# Designing a minibinder against odorant-binding protein 13

The surface covered by this binder was a largely helical stretch of odorant-binding protein 13 from Ditrysia. It ran from a hydrophobic segment at the target's N-terminus, across a helix mixing lysines with nonpolar side chains, to a patch of leucine, serine, glutamine and methionine.

The target sequence: MCWKQFLFIVFICGSHALSRQQLRKTGNIMKKSCMGKIKDVTEEQVAAATIGQFIEDKNVMCYLACIYQLSGLVKNGKFSYDAAIKQVDIMYPPDMKEAFKQSVTNCKGIADKYKDLCEVAFYITRCIYEDNPSNFVV

The starting binder, 74 residues with four helices: DDEEEEFEDLLEQALIIAALNGIAEEVLSAIKNAKSEEEVIEFFEKIGKKNDALKAIYSAMRDYQEQVIRRHHQ

Here is the predicted structure of the unmutated complex.
Amino acid sequence: MCWKQFLFIVFICGSHALSRQQLRKTGNIMKKSCMGKIKDVTEEQVAAATIGQFIEDKNVMCYLACIYQLSGLVKNGKFSYDAAIKQVDIMYPPDMKEAFKQSVTNCKGIADKYKDLCEVAFYITRCIYEDNPSNFVV
Amino acid sequence: DDEEEEFEDLLEQALIIAALNGIAEEVLSAIKNAKSEEEVIEFFEKIGKKNDALKAIYSAMRDYQEQVIRRHHQ
Repeated sequence: MCWKQFLFIVFICGSHALSRQQLRKTGNIMKKSCMGKIKDVTEEQVAAATIGQFIEDKNVMCYLACIYQLSGLVKNGKFSYDAAIKQVDIMYPPDMKEAFKQSVTNCKGIADKYKDLCEVAFYITRCIYEDNPSNFVV
Repeated sequence: DDEEEEFEDLLEQALIIAALNGIAEEVLSAIKNAKSEEEVIEFFEKIGKKNDALKAIYSAMRDYQEQVIRRHHQ
């Protein structure tokens, strides 16, 4: 079975940074799943969010919360700053790590302003984009 | 050949999502013990009932299979 070579490479994946392409491919899986769960969110709304145009619509907000949940960024129903920093530090490409961590740190206080995870995810994501638009990988 | 690479890409993405969720060792073990693509997909079907991130992977594998079927019907 050809995937045995693949398993060897992926077995060491936990000690190696991901490429931008790997991030995009994994993001596409999560996008499809979360659009299926948040049935009223549209492709146009999701596409707008990927280029930093955040439409204030509950469906967009809950779509982003779904992405956060699938990405392991939600612990006990709440955004986890520690999980976010750890994932960036371990898995993100070296040229993205420090800027992305800086933006997450700058925006973490938003999690205390909202009870609703949909609003937390939306406003944190918007804050991360506005802090540094280069944080968005397309 | 190309379809095999697509499935290997899905396995890579599956392990990345599993790692994000702290279950990479369990998923890797299941992939290593599988005797076919079919057994891998069946594993994700089963575990996807309990875990939304793994359900997303299962759905991607189902979409892959549907695309393969459509290619062979043209």

All structures and binding outcomes described here were computed, and none was measured.

At the start, binder helix 1 supplied much of the interface. Its Asp9 formed a salt bridge with target Lys25, its Ile16 and Ile17 rested on target Thr26, and its Leu20 reached the patch of Ser71, Gln87 and Met91. Helices 2 and 3 met the target's N-terminal segment, while helix 4 lay against target Ile29, Lys37 and Leu70. Each variant carried one binder mutation and was compared with the best design so far.

## The C-terminal end of helix 1

For p.Ala19Leu, the predicted change in binding was essentially none. Binder Ala19 had only grazed target Met91, and the longer leucine settled against target Ile90. A new hydrophobic contact did not amount to an improvement, and alanine stayed.

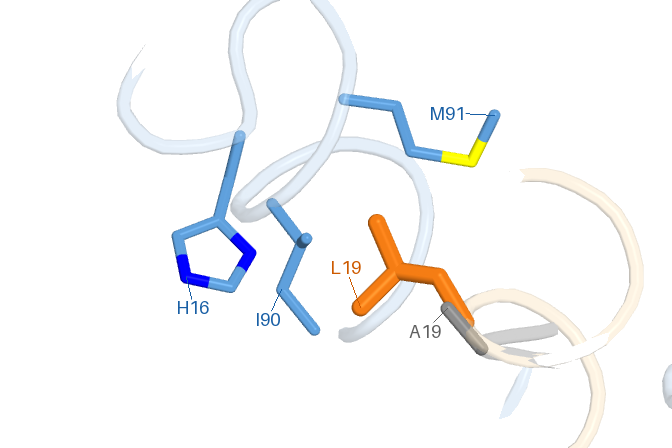
Close-up of p.Ala19Leu near target Ile90 and Met91, with the old side chain in gray, the new one in orange and target residues in blue. Each close-up shows one of several predicted models, with close polar atoms joined by dashes; the text counts only contacts that most of the models share.

In the model, p.Leu20Met appeared to leave the binder better at binding the target. Methionine lay against target Ser71, Gln87 and Met91, as leucine had, although a backbone hydrogen bond with Gln87 disappeared. Its flexible, unbranched chain may have fitted this partly polar patch more comfortably. The mutation was carried forward, and this became the best design so far.

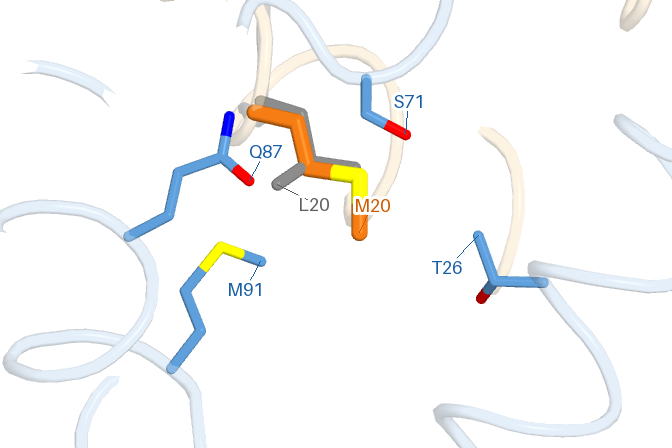
Close-up of p.Leu20Met with target Ser71, Gln87 and Met91.

## Helices 2 to 4 and the patch around target Gln87

The p.Lys32Arg mutant showed diminished predicted binding. Binder Lys32, in helix 2, had no stable target contact in the Met20 design, whereas arginine leaned on target Phe8. Other contacts formed too, but binder Ile17 and Ala60 both let go of target Ile29. That central packing may have mattered more than the gains, and lysine was retained.

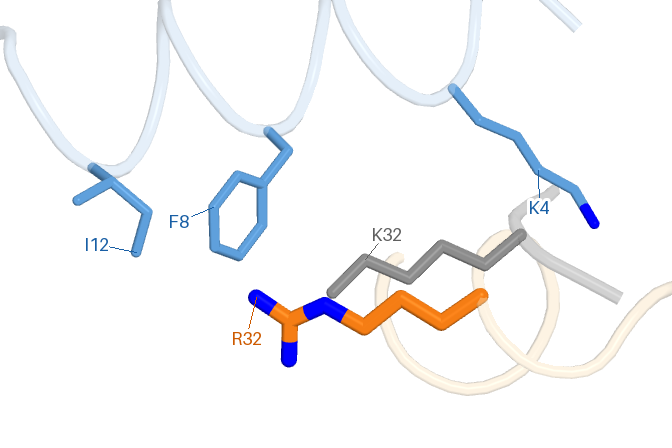
Close-up of p.Lys32Arg with target Lys4, Phe8 and Ile12.

Introducing p.Ala56Lys greatly decreased the computed affinity. Binder Ala56, in helix 4, had sat lightly against target Ile29, Ser33 and Leu70. Lysine instead met Ser33 and the target's own Lys32, and binder Ile17 and Ala60 lost their hold on Ile29. A long, positive side chain was probably a poor match for a tight space beside another lysine. It was discarded.

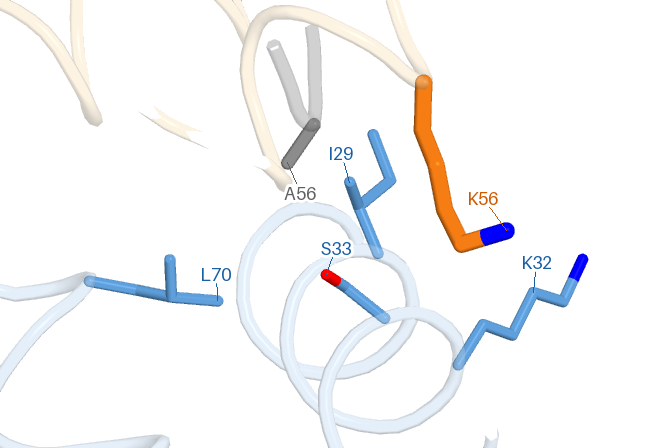
Close-up of p.Ala56Lys with target Ile29, Lys32, Ser33 and Leu70.

The p.Met20Gln variant was predicted to be less able to bind. Glutamine touched the same target residues, Ser71, Gln87 and Met91, and even restored the backbone hydrogen bond with Gln87. The two side chains are similar in length, so the likely cost was partly burying a polar amide in place of a nonpolar thioether. Methionine stayed.

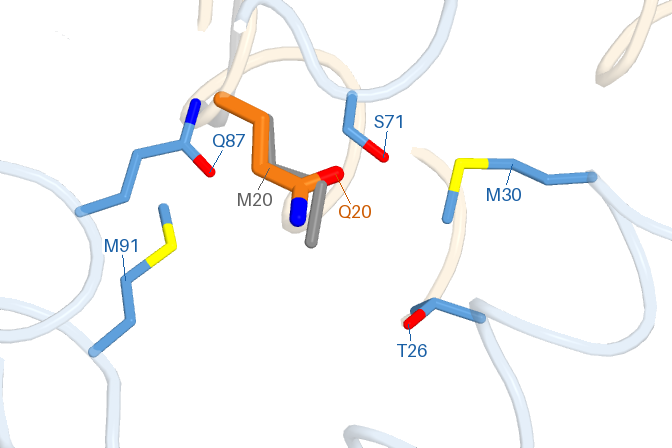
Close-up of p.Met20Gln with target Ser71, Gln87 and Met91.

For p.Ile23Glu, the modelled change in binding was a decrease. Neither side chain at this helix 2 position made a lasting target contact. Contacts shifted elsewhere, with some gains but with binder Ile17 and Ala60 again leaving target Ile29. Replacing a hydrophobic residue with a charged one may have disturbed the binder's own packing, and the mutation was dropped.

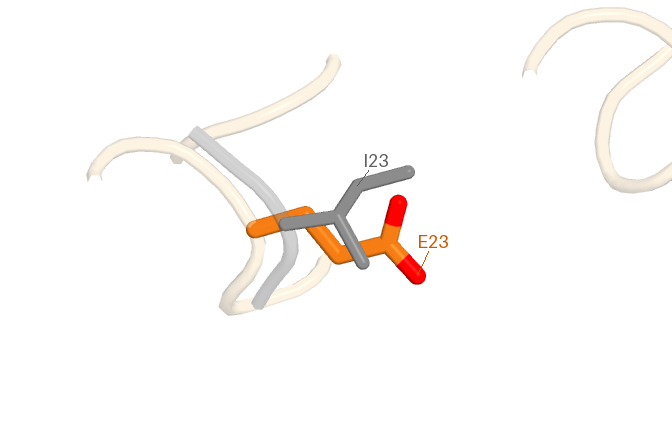
Close-up of p.Ile23Glu, with no target residue near enough to be drawn.

The model suggested that p.Val40Leu left the binder worse at binding. Binder Val40, in helix 3, no longer had a steady partner in the best design so far, and leucine reached target Trp3. However, binder Ile17 and Ala60 came off target Ile29, and the salt bridge from binder Asp52 to target Lys37 broke. Extra bulk at one end may have tilted the binder away at the other. Valine was kept.

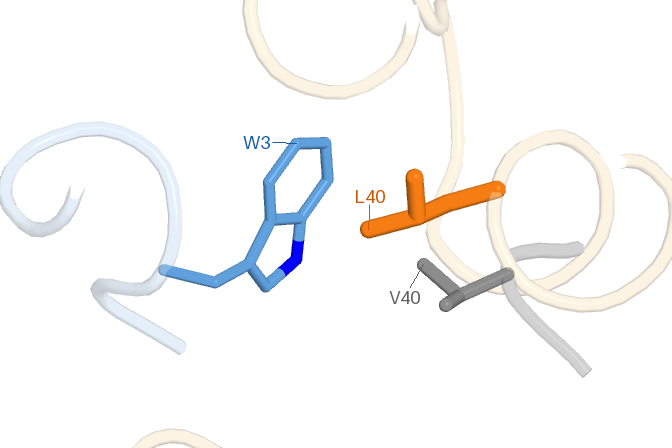
Close-up of p.Val40Leu with target Trp3.

## The N-terminal end of helix 1

In the p.Glu4Asp mutant, predicted binding was preserved. Binder Glu4 had touched target Cys2 at the start, but had no persistent contact in the Met20 design, and neither did aspartate. The swap kept the negative charge and offered no reason to replace glutamate.

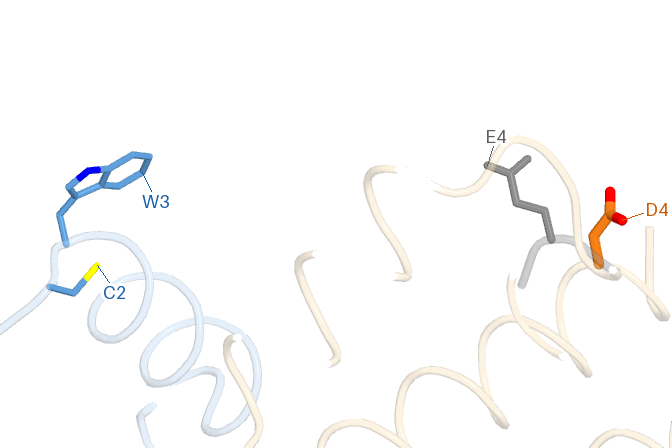
Close-up of p.Glu4Asp with target Cys2 and Trp3.

Introducing p.Glu4Ile sharply lowered the predicted affinity. Isoleucine also found no stable partner, and distant binder Ala60 lost target Ile29. The contacts alone did not explain so large a drop. Since aspartate was tolerated, the position may have needed an acidic or at least polar residue; negative charge often stabilizes a helix's N-terminal end. Glutamate remained.

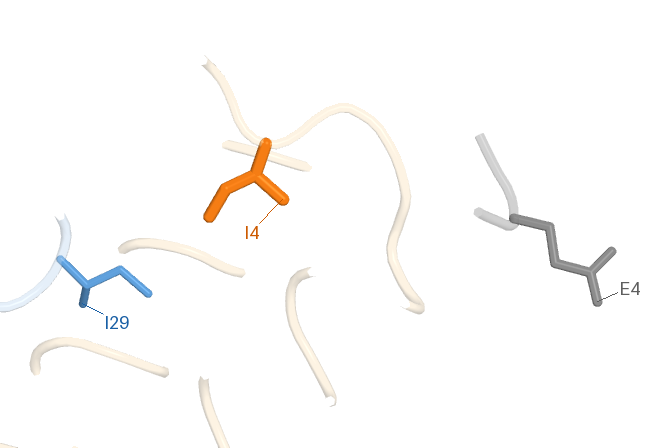
Close-up of p.Glu4Ile with target Ile29, showing the old binder laid onto the new pose.

## The Gln87 patch and the margins of the interface

The p.Met20Phe variant was expected to bind less well. The ring kept the contacts with target Ser71, Gln87 and Met91 and added target Leu18, while binder Phe7 and Ile16 gained contacts with target Trp3 and Gln22, respectively. Methionine had now outdone branched, polar and aromatic alternatives, which suggested that the patch preferred a slim, flexible, nonpolar chain. It stayed in place.

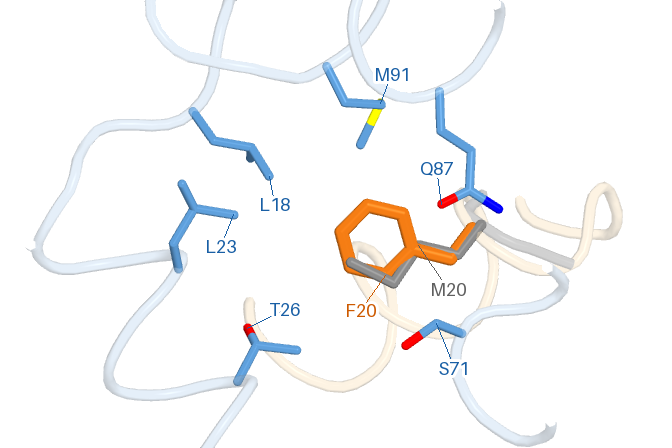
Close-up of p.Met20Phe with target Leu18, Ser71, Gln87 and Met91.

For p.Ala24Glu, the computed change in binding was a large decrease. Neither residue at this helix 2 position held a target contact. Despite some gains elsewhere, binder Ile17 and Ala60 lost target Ile29, and binder Asp52 lost its salt bridge. A larger, charged side chain may have upset how the helices sat together. The mutation was not kept.

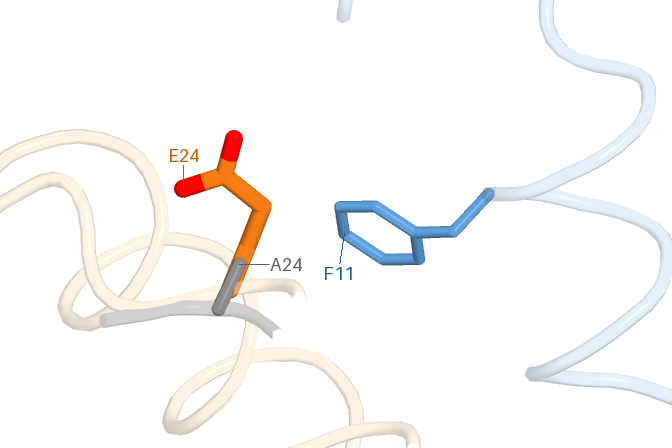
Close-up of p.Ala24Glu with target Phe11.

In the model, p.Asp63Gly appeared to weaken binding. Neither aspartate nor glycine engaged the target consistently, so the contacts offered no explanation. Glycine tends to destabilize helices and may have loosened helix 4, or the lost charge may have mattered near target Lys32. Aspartate was retained.

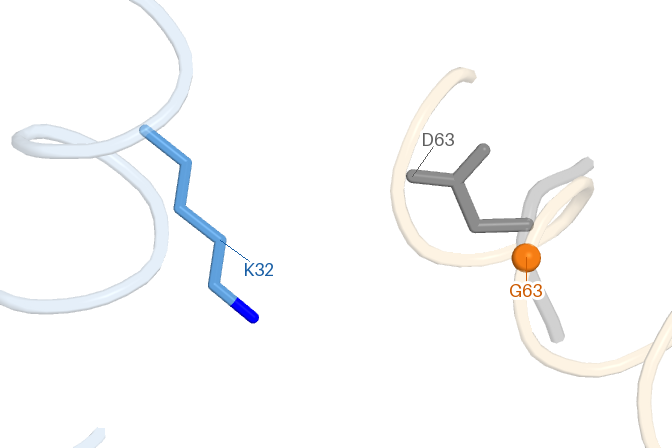
Close-up of p.Asp63Gly with target Lys32.

## Helices 1 and 4 along target Leu7, Ile29 and Lys37

The p.Leu11Trp mutant showed greatly diminished binding in the prediction. Binder Leu11 lacked a steady contact in the Met20 design, and tryptophan pressed against target Leu7. Binder Ile57 moved onto target Ile29, but Ile17 and Ala60 left it. The bulky indole may have wedged the binder into a poorer position, and leucine stayed.

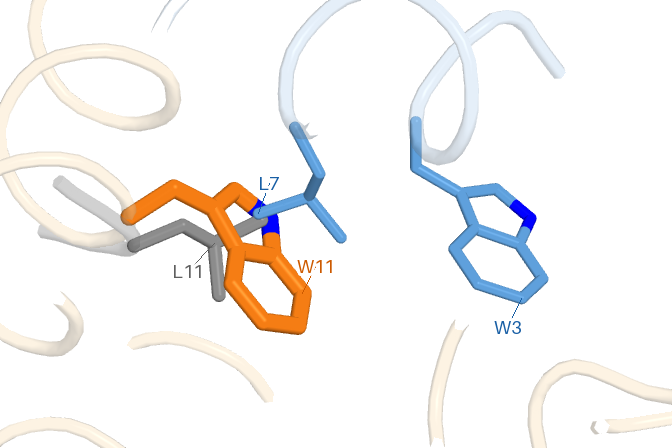
Close-up of p.Leu11Trp with target Trp3 and Leu7.

Introducing p.Leu10Met decreased the modelled affinity. Binder Leu10 had brushed target Ile29, whereas methionine made no lasting contact. New contacts appeared elsewhere, but binder Ile17 and Ala60 parted from Ile29. Leucine may have supported the packing around that residue, and it was kept.

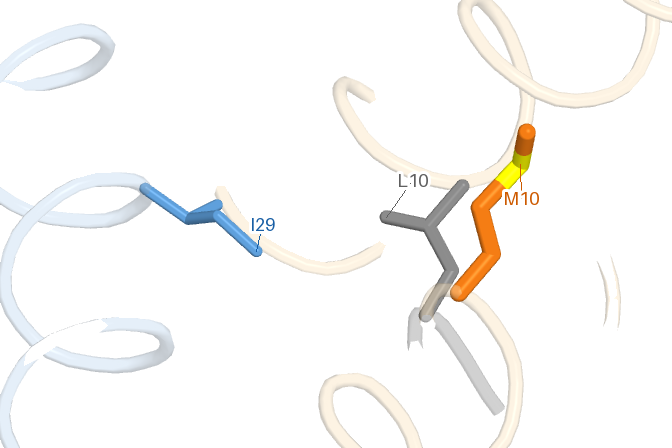
Close-up of p.Leu10Met with target Ile29.

The p.Asp52Tyr variant was predicted to be far less able to bind. Binder Asp52 had formed a salt bridge with target Lys37. Tyrosine lay against Lys37 and Leu70 but could not pair with the lysine's charge, and binder Ile57 took over from Ile17 on target Ile29. The lost charge pairing, perhaps together with the added bulk, was the likely cause. Aspartate remained.

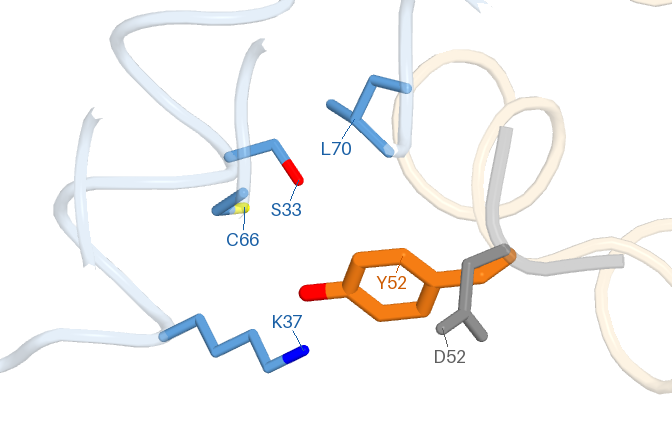
Close-up of p.Asp52Tyr with target Lys37 and Leu70.

For p.Ile57Val, the predicted change in binding was an increase. Both side chains only skimmed target Ile29, and the contact gained was remote, between binder Ile31 and target Leu7. That contact had also appeared in poorer variants, so it was not a sufficient explanation. Removing a methylene group may have let helix 4 settle more easily. The variant, now carrying Met20 and Val57, became the best design so far.

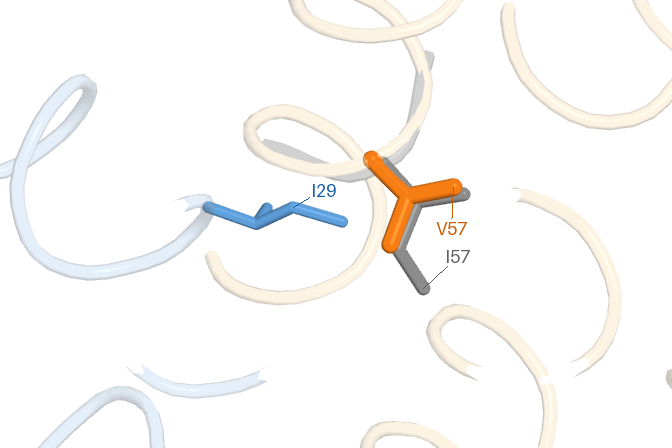
Close-up of p.Ile57Val with target Ile29.

## Contacts with target Lys4, Leu18 and Thr26

Modelled on this new background, p.Lys32Arg appeared to leave the binder much worse at binding. Here binder Lys32 had a backbone hydrogen bond with target Lys4, which vanished with arginine. Binder Glu8 also lost its packing against target Trp3, and Leu11 lost target Leu7, although binder Ala19 and Met20 gained contacts. Arginine had fared worse on both backgrounds, so its broader tip may have suited this edge poorly despite the conserved charge. Lysine stayed.

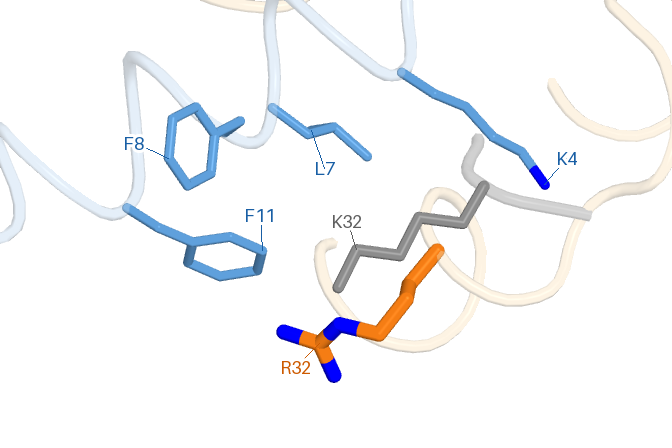
Close-up of p.Lys32Arg on the Val57 background, with target Lys4, Leu7, Phe8 and Phe11.

The p.Ile16Met mutant preserved the predicted binding. Methionine rested on target Leu18 and Thr26, just as binder Ile16 had. The site seemed to accept either nonpolar shape, and isoleucine was left in place.

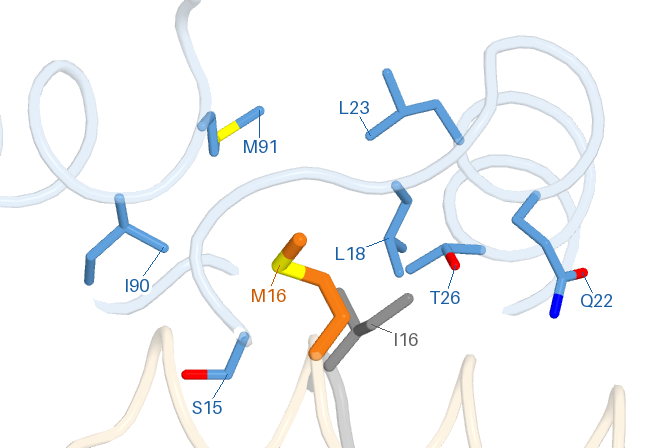
Close-up of p.Ile16Met with target Leu18 and Thr26.

## The whole interface

The best design overall carried p.Leu20Met and p.Ile57Val. It was predicted to bind far better than the starting design, and its interface was modelled with confidence.

The final sequence: DDEEEEFEDLLEQALIIAAMNGIAEEVLSAIKNAKSEEEVIEFFEKIGKKNDALKAVYSAMRDYQEQVIRRHHQ

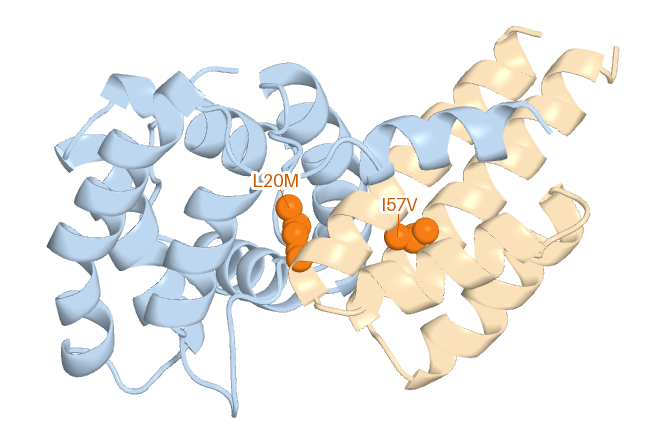
The whole final complex, with the target in pale blue, the binder in pale orange and the side chains that differ from the start as orange spheres.

The predictions favored a nonpolar face on helix 1: methionine at binder position 20 against target Ser71, Gln87 and Met91, isoleucine or methionine at 16 against Leu18 and Thr26, and isoleucine at 17 against Thr26 and Ile29. On helix 4, they favored small residues near Ile29, namely Ala56, Val57 and Ala60, along with an acidic Asp52 opposite target Lys37. Every variant that took Ile17 or Ala60 off Ile29 fared worse.

At the target's N-terminal segment, the favored design placed Leu11, Leu15, Leu28 and Ile31 along Trp3, Leu7 and Phe11, and kept lysine at binder position 32. It also linked binder Asp9 to target Lys25, Glu12 to Gln22, and Asn21 to the backbone of Leu70, although those residues were never varied.

The predictions argued against extra bulk at binder positions 11 and 40, arginine at 32, tyrosine at 52, lysine at 56, and glutamine or phenylalanine at 20. Among residues with little or no target contact, they favored an acid at 4, leucine at 10, no glutamate at 23 or 24, and no glycine at 63. Throughout, preserving the existing fit counted for more in the predictions than reaching for additional contacts.